# Fitting a nanobody to the helices and strand edge of a DUF4286 protein

How does a binder grip a surface where greasy side chains, charged groups and exposed backbone lie close together? Burying hydrocarbon is favorable, but a polar group that loses its water needs a new partner. That is the problem posed by this site, where helices meet a β-strand on a DUF4286 domain-containing protein from Porphyromonas.

Target sequence: MKGYLYNVTISGDRSCSDDLLYYVEHRLFPAWSEREGWSAAKLLRIPTPVEDGVSVALQFELASPALLEGFELIEDPLVTRVLELYGERVGFFPTLMEIIGR

Starting nanobody (VHH): QGQLVESGGGLVQPGGSLRLSCADAGDPFSRLAMAWYRQAPGKERELVARIINEGLIHYADFVKGRFTISRDNAKSTLYLQMNSLKPEDTAMYYCARAERLTLREGAFDYWGQGTRVTVSA

The two are predicted to dock like this:
């Protein structure tokens, strides 16, 4: 039986760091944490110099990749809103990983 | 595995139209930002248009309403409808896909081999 980790790293430059972090913490992360089958939710800040902006990781454990069916990052309205508000100052990097040990 | 294959290029007269297609055989989870770039002889590769979704499209200034980018996620295909073609549009046209979702130019990781567009009398 295999488990999976769905990770989305979100970065923003210094000019939008506080606003982006607030939005992720209070809107995006809670909403994604409510999805059926998305478990063990973690919101992590990646230690980087403040002058370089902010990077956070949203992590969810999935029993199967099928739990991503019906979820498309590029069509998520909360993701679209972030891109509309912050433009080129933000980016999203999704990664699906299989848990294979330790 | 993330192969991009362009088609639809050709020879047209000024004022003509072409529709470029890009088949994306990649993993559905990698359906992120996509773009068309072009490179004319002796020039640097330049962005033509980028699409995330129907509400988030960017066109280079030189397009001036003549081109329309679109995508069909069910068919895993990216399109570029080119109208009112000019000799200056003569170039190799490339499809590109990012592994990151960003609005920044130059953030594309996968590229097709290109399709040639020639606009001449």
């Amino acid at each position: 039986m295999k488990g999976y980790l769905y990770n989305v790293t979100i970065s923003g430059d210094r000019s939008c760091s506080d606003d982006l972090l607030y939005y992720v913490e209070h809107r995006l992360f809670p909403a994604w944490s409510e999805r059926e089958g998305w478990s063990a939710a973690k919101l992590l800040r990646i230690p980087t110099p403040v002058e370089d902006g902010v990077s956070v990781a949203l992590q969810f454990e999935l029993a199967s990749p099928a739990l991503l069916e019906g979820f498309e990052l590029i069509e998520d309205p909360l993701v679209t809103r972030v891109l509309e508000l912050y433009g080129e100052r933000v980016g999203f990097f999704p990664t699906l990983m299989e848990i294979i040990g330790r | 595995q993330g192969q991009l294959v362009e088609s639809g290029g050709g020879l047209v007269q000024p004022g003509g139209s072409l529709r470029l297609s890009c088949a994306d055989a990649g993993d559905p989870f990698s359906r992120l930002a996509m773009a068309w770039y072009r490179q004319a002889p002796g020039k640097e590769r330049e962005l033509v248009a980028r699409i995330i979704n129907e509400g988030l499209i960017h066109y280079a200034d030189f397009v001036k309403g003549r081109f329309t980018i679109s995508r069909d996620n069910a068919k895993s295909t990216l399109y570029l409808q080119m109208n009112s073609l000019k000799p200056e549009d003569t170039a190799m046209y490339y499809c590109a896909r990012a592994e990151r979702l960003t609005l920044r130019e130059g953030a594309f990781d996968y590229w097709g081999q290109g399709t040639r567009v020639t606009v001449s009398a």

Every structure and binding effect described here is computed, not measured. Numbering is sequential along each chain and follows no antibody scheme. Mutations are always in the binder, whose recognition loops are CDR1, CDR2 and CDR3. Each design is made from, and compared with, the best one so far, called the incumbent.

## CDR2 and the target's helices

Design 1 is p.Arg31Phe/p.Leu56His/p.Glu99Ile. In CDR2, Leu56 rests on target Leu83, while Arg31 in CDR1 grazes target Ile74 and Glu99 in CDR3 skims target Phe93 and Pro94. What happens when two charged residues turn hydrophobic and a leucine turns polar?

Result: The design comes out far behind in the prediction, with no reliable binding pose. Histidine may suit target Leu83 poorly, but the three mutations cannot be judged separately.

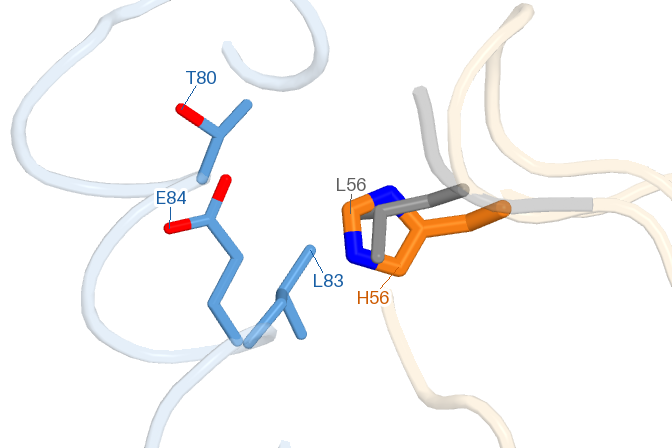
The p.Leu56His site, with the old side chain in gray, the new one in orange, and target Thr80, Leu83 and Glu84 in blue. Throughout, dashed lines are the polar contacts of just the one model drawn; some don't hold up in repeat predictions, and the text doesn't count them.

Design 2, p.Ile52Ser, changes a CDR2 residue that lies against target Ile74. How does a small hydroxyl side chain compare?

Result: Serine is expected to reduce affinity sharply, and the nanobody cannot be placed with confidence. This lone mutation suggests that target Ile74 needs a hydrocarbon partner here.

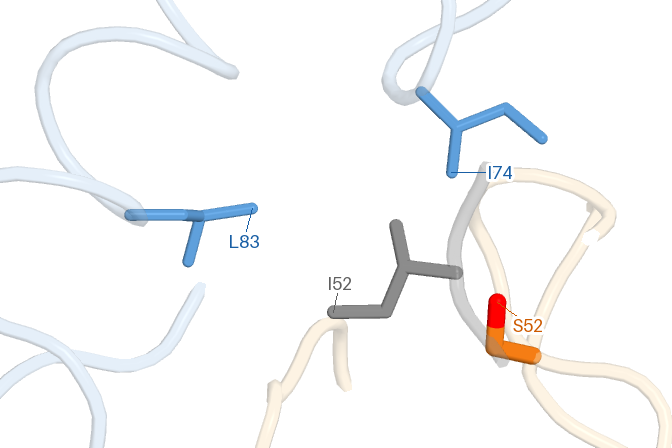
The p.Ile52Ser site beside target Ile74 and Leu83.

Design 3, p.Gly55Arg, replaces a CDR2 glycine that has no lasting contact with the target. What does a long, positive side chain do there?

Result: Arginine is expected to enhance affinity greatly, and this design becomes the incumbent. Arg55 lies against target Thr80 and forms a salt bridge with target Glu84. Its length and complementary charge probably let an idle position engage the helix.

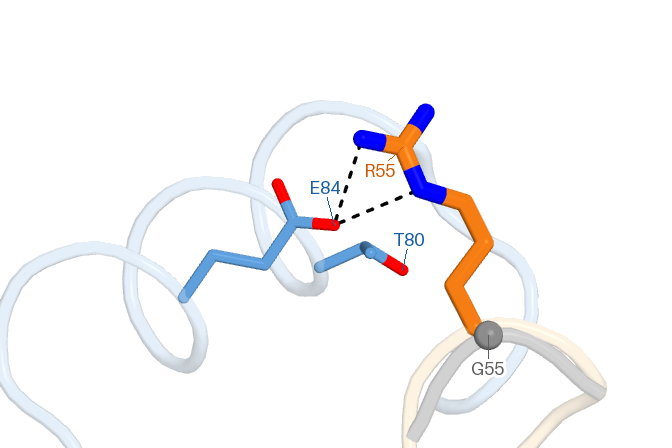
The p.Gly55Arg site with target Thr80 and Glu84.

## CDR3 between helices and strand

Design 4 is p.Leu101Met. Leu101 in CDR3 nestles among target Leu73, Ile74, Leu83 and Phe92, and its backbone hydrogen-bonds to that of Phe92. How does another hydrophobic residue of similar size fare?

Result: It comes out far behind in the prediction and yields no trustworthy pose. Methionine is unbranched and more flexible, so shape and the cost of holding it still may matter beyond hydrophobicity.

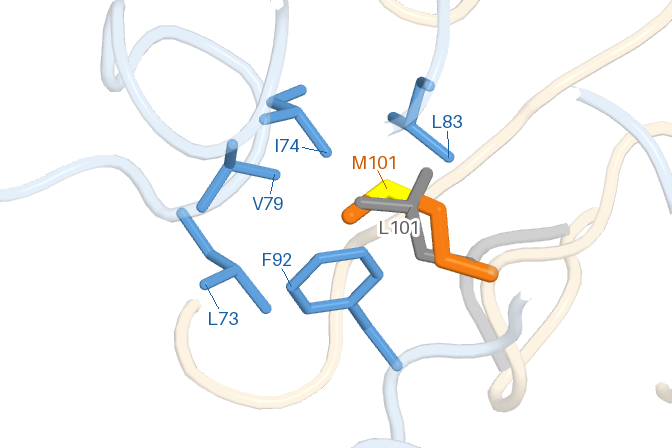
The p.Leu101Met site among target Leu73, Ile74, Val79, Leu83 and Phe92.

Design 5 is p.Leu32Tyr/p.Leu56Ser/p.Leu101Trp. Leu32 in CDR1 touches target Ile74 and Pro94, Leu56 meets target Thr80 and Leu83, and Leu101 occupies the pocket just described. What follows from introducing two aromatics and a serine?

Result: The trio is expected to reduce affinity severely, and no dependable complex emerges. The rings may crowd the interface, or serine may leave the helix uncovered.

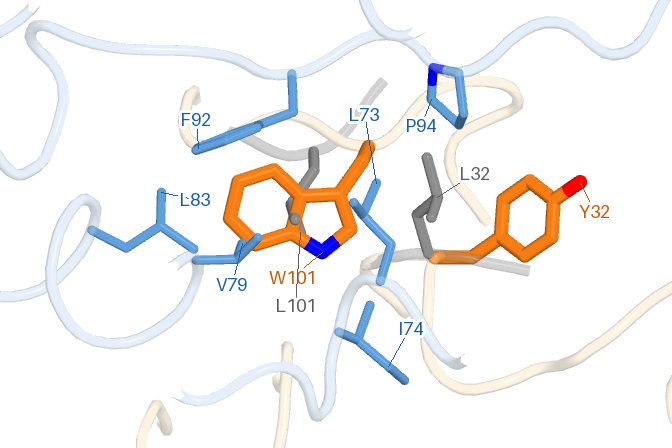
The p.Leu32Tyr/p.Leu101Trp mutations laid onto the earlier pose, near target Leu73, Ile74, Leu83, Phe92 and Pro94.

## The rim and the pocket it surrounds

Design 6 is p.Ile52Val/p.His58Lys/p.Arg104Lys. Ile52 touches target Ile74, His58 in CDR2 has no regular partner, and Arg104 in CDR3 leans on target Glu88 and hydrogen-bonds to its backbone. Where do a shorter branch and two lysines lead?

Result: The design comes out ahead in the prediction, and all three mutations carry forward. Val52 still meets target Ile74, Lys58 remains unengaged, and Lys104 touches target Glu88 without the hydrogen bond. Binder Leu103 gains contact with target Leu83, which might help, but no single mutation can take the credit.

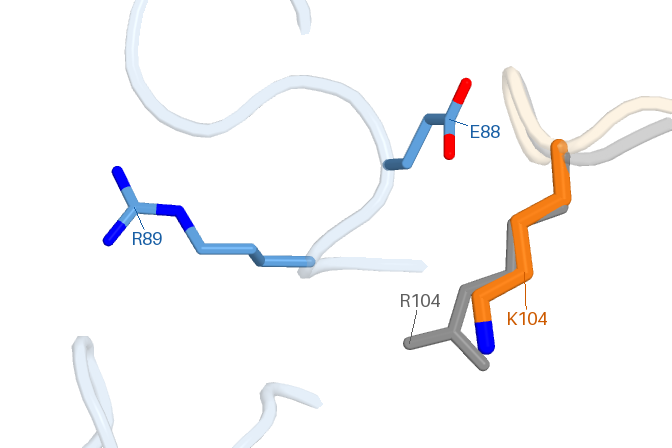
The p.Arg104Lys site beside target Glu88 and Arg89.

Design 7 is p.Ser30Arg/p.Leu32Gly/p.Arg100Glu. Ser30 in CDR1 makes no sustained contact, Leu32 touches target Ile74 and Pro94, and Arg100 in CDR3 rests on target Phe93. What comes of rearranging charge while removing a side chain?

Result: Together these mutations are expected to enhance affinity, giving a new incumbent. Arg30 reaches target Pro94, Gly32 only brushes target Ile74, and Glu100 stays against target Phe93. Arg30 may replace some of the leucine's packing, though the contacts do not clearly explain the gain.

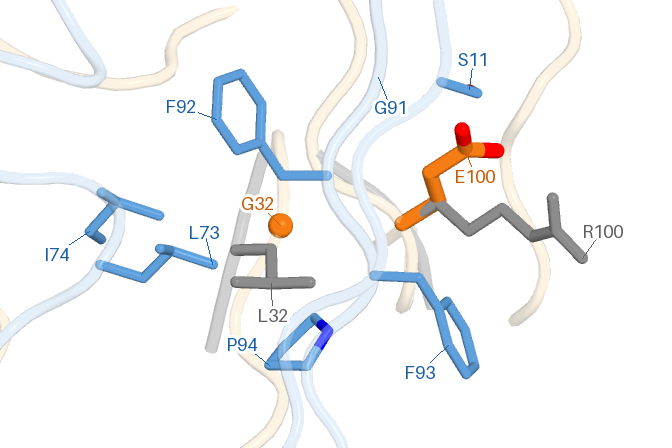
The p.Leu32Gly/p.Arg100Glu sites with target Ile74, Gly91, Phe93 and Pro94.

Design 8 is p.Phe29Ile/p.Leu101Ile. Phe29 in CDR1 contacts target Leu68 and Leu96, while Leu101 sits in the pocket by target Phe92. What does isoleucine do in both places?

Result: The pair comes out ahead in the prediction and joins the incumbent. Ile29 lies along target Pro94, Thr95 and Leu96. Ile101 gives up target Leu83 but keeps the other pocket contacts and the backbone bond. Binder Glu99 now meets target Phe93, and Glu100 shifts from that ring to target Gly91. Branching at the β-carbon favors extended backbone and may suit strand pairing, although either mutation could be responsible.

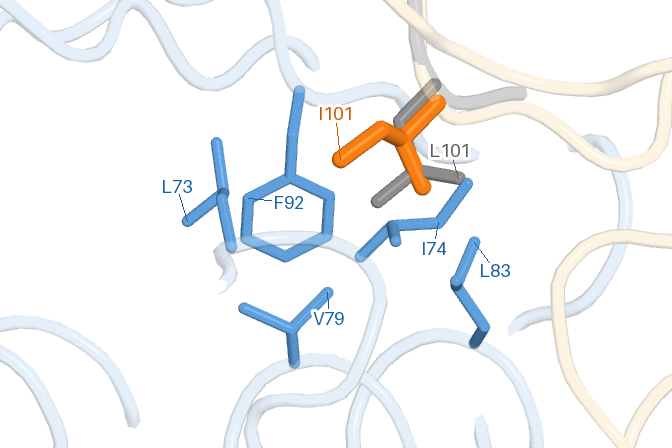
The p.Leu101Ile site among target Leu73, Ile74, Val79, Leu83 and Phe92.

## The strand edge

Design 9 is p.Glu100Asp/p.Ile101Asp. Glu100 touches target Gly91, and Ile101 contacts target Leu73, Ile74 and Phe92. How does the site receive two short acids?

Result: They are expected to reduce affinity strongly, leaving the pose uncertain. Burying a charge at position 101 among hydrophobic residues is a likely cost, though the neighboring change may contribute.

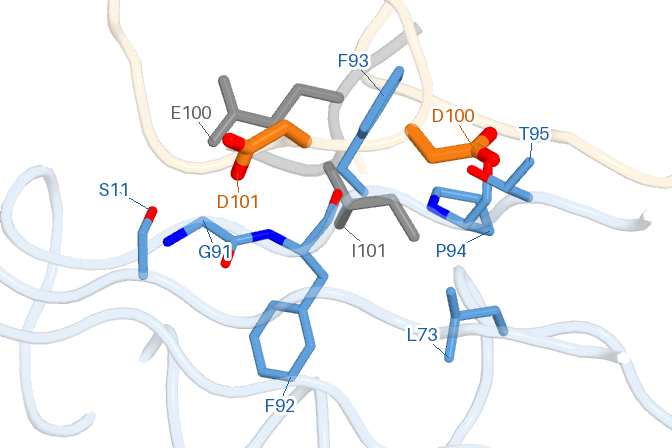
The p.Glu100Asp/p.Ile101Asp mutations laid onto the earlier pose, near target Leu73, Gly91, Phe92 and Phe93.

Design 10, p.Glu100Leu/p.Ile101Met, changes the same residues, one by target Gly91 and one in the pocket. What if both are hydrophobic?

Result: This version comes out far behind in the prediction. Leu100 touches target Phe93, and Met101 keeps the existing contacts while adding target Val79 and Leu83, but binder Val52 loses target Ile74. Methionine may seat the loop differently at its neighbors' expense, so touching more of the pocket need not mean a better fit.

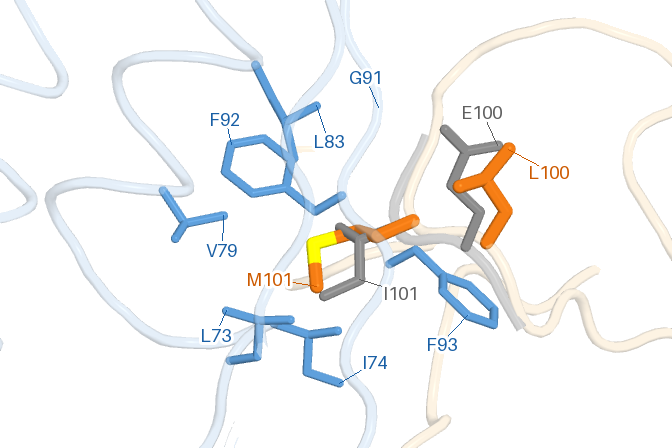
The p.Glu100Leu/p.Ile101Met sites with target Ile74, Val79, Leu83, Phe92 and Phe93.

## Hydrogen bonds and nearby packing

Design 11 is p.Asn53Thr. Asn53 in CDR2 hydrogen-bonds to target Thr80 and to the backbone of target Ile74. How does another small polar residue compare?

Result: Threonine is expected to reduce affinity. It rests on target Ile74 but makes neither bond. Binder Arg55 and Leu56 also lose target Thr80, and binder Leu103 loses target Leu83, suggesting that asparagine's amide helps position the wider interface.

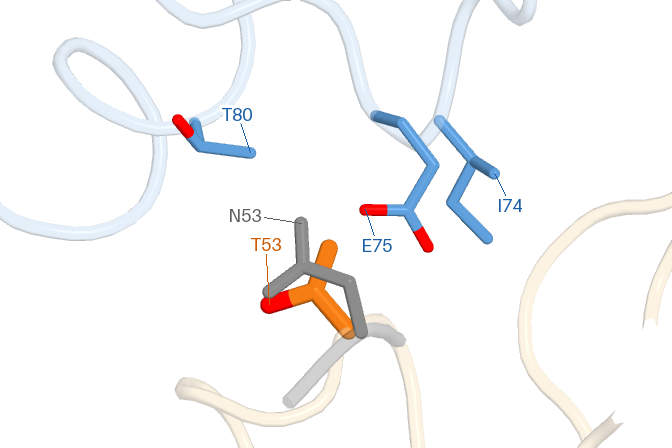
The p.Asn53Thr site beside target Ile74, Glu75 and Thr80.

Design 12 is p.Arg30Gln/p.Asn53Gln. Arg30 by now only skims target Pro94 and Thr95, while Asn53 bonds to target Ile74 and Thr80. What does glutamine bring to each position?

Result: In the prediction, the design comes out far behind and lacks a credible pose. An extra methylene could carry the amide at 53 past its partners, but an effect of losing Arg30 cannot be excluded.

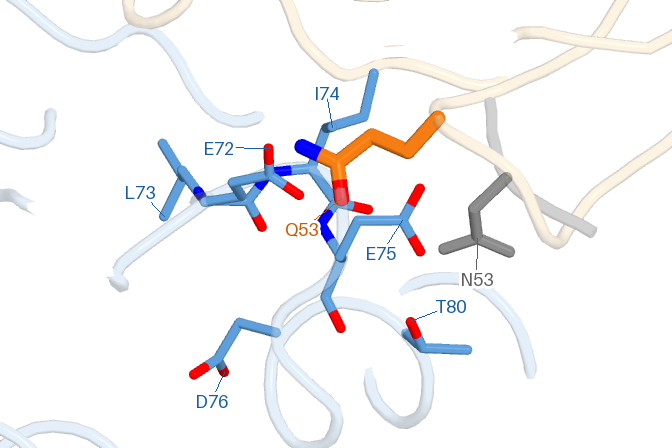
The p.Asn53Gln mutation laid onto the earlier pose, near target Ile74, Glu75 and Thr80.

Design 13 is p.Ile29Gln/p.Ile101Gly. Ile29 covers target Pro94, Thr95 and Leu96, and Ile101 fills the pocket while bonding to target Phe92. What happens with an amide at one position and no side chain at the other?

Result: The combination is expected to reduce affinity greatly, with no convincing placement. Glycine could still form a backbone bond, but it probably empties the pocket and loosens the loop, while glutamine may weaken CDR1 packing.

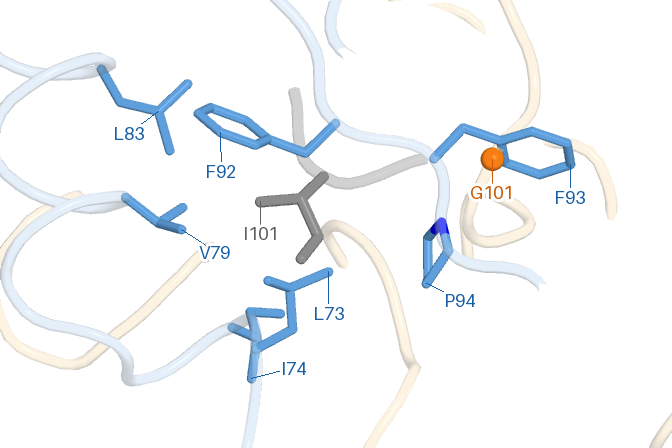
The p.Ile101Gly mutation laid onto the earlier pose, amid target Leu73, Ile74, Leu83 and Phe92.

## Across the binding loops

Design 14 is p.Ala33Val/p.Val52Ile/p.Arg55Gly. Ala33 in CDR1 grazes target Ile74, Val52 presses against it, and Arg55 engages target Thr80 and Glu84. How does added hydrocarbon weigh against removing the arginine?

Result: The design comes out behind in the prediction. Ile52 adds target Leu83, but Val33 and Gly55 hold no lasting contact, and Ile29 loses target Thr95. Binder Arg71 reaches target Ile74, and binder Thr102 bonds to the backbone of target Val90. The lost salt bridge plausibly outweighs these gains, consistent with design 3.

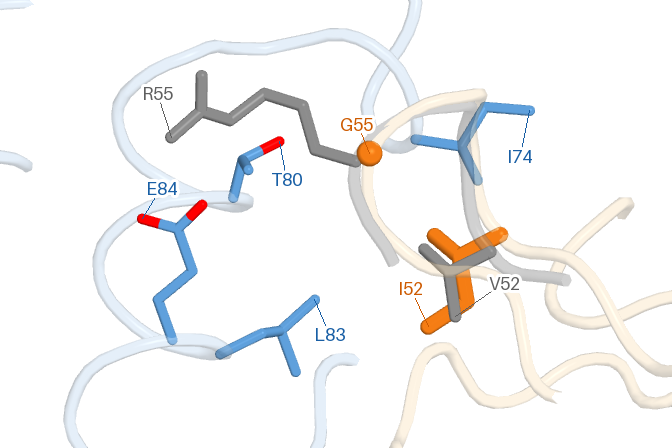
The p.Val52Ile/p.Arg55Gly sites with target Ile74, Thr80, Leu83 and Glu84.

Design 15 is p.Val52Leu/p.Glu100Asn/p.Lys104Tyr. The old residues touch target Ile74, Gly91 and Glu88, respectively. What follows from enlarging one side chain and removing two charges?

Result: These mutations are expected to reduce affinity. Leu52 retains target Ile74, Asn100 moves to target Phe93, and Tyr104 hardly reaches target Glu88. Binder Ile101 gains target Pro94, but Ile29 loses target Pro94 and Thr95, and Glu99 loses target Phe93. Poorer seating along the strand is one possible cause.

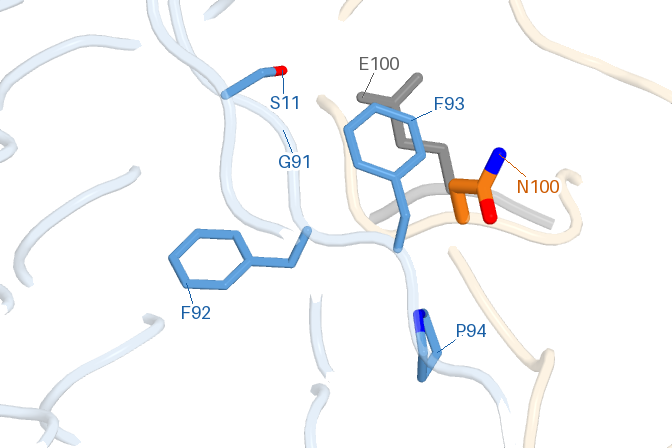
The p.Glu100Asn site beside target Gly91, Phe92, Phe93 and Pro94.

Design 16 is p.Glu100Arg/p.Ile101Leu/p.Phe108Met. Glu100 touches target Gly91, Ile101 occupies the pocket, and Phe108 in CDR3 has no consistent target partner. How do the starting residues at 100 and 101 behave in this setting?

Result: The design comes out behind in the prediction. Arg100 returns to target Phe93, Leu101 regains target Leu83, and binder Arg31 meets target Ile74, while Met108 stays unengaged. Ile29 and Glu99 lose the same contacts as in design 15, hinting that CDR3 influences how CDR1 sits.

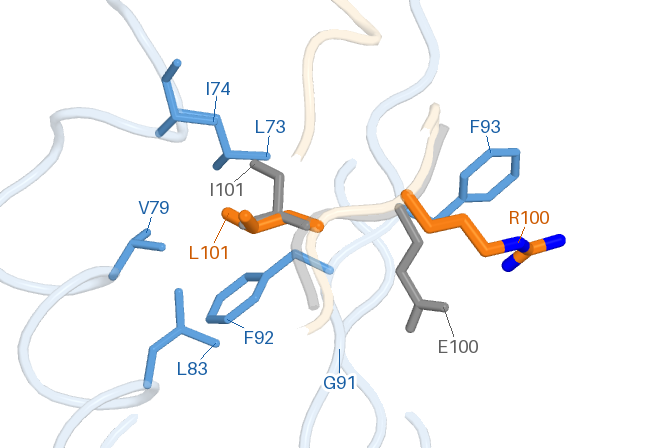
The p.Glu100Arg/p.Ile101Leu sites with target Leu73, Ile74, Leu83, Gly91, Phe92 and Phe93.

## The whole interface

The overall best is design 8, which also carries the mutations of designs 3, 6 and 7. It comes out far ahead of the start in the prediction, with a confidently modelled interface.

Final sequence: QGQLVESGGGLVQPGGSLRLSCADAGDPIRRGAMAWYRQAPGKERELVARIVNERLIKYADFVKGRFTISRDNAKSTLYLQMNSLKPEDTAMYYCARAEEITLKEGAFDYWGQGTRVTVSA

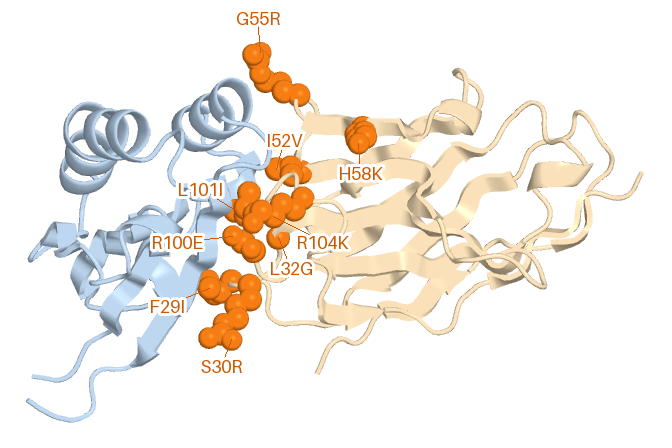
The final complex, with the target in pale blue, the binder in pale orange and side chains that differ from the start as orange spheres.

What does this target want from a binder? The predictions favor a branched aliphatic residue at 101, isoleucine in the best design, tucked against target Leu73, Ile74 and Phe92 and paired with the strand backbone. Along the helices, they favor a compact hydrophobic residue at 52, asparagine's hydrogen bonds at 53, and arginine at 55 opposite target Glu84.

Other positions are less well separated from their companions. Binder Ile29, Glu99 and Glu100 line the strand, Leu56 and Leu103 cover target Leu83, and Lys104 meets target Glu88. Framework Asn73, never varied, hydrogen-bonds to target Glu72 and Glu75.

The predictions argue most directly against methionine at 101, serine at 52, threonine at 53 and glycine at 55. Combined mutations also cast doubt on tryptophan, aspartate or glycine at 101, glutamine at 53, and polar replacements at 29 or 56.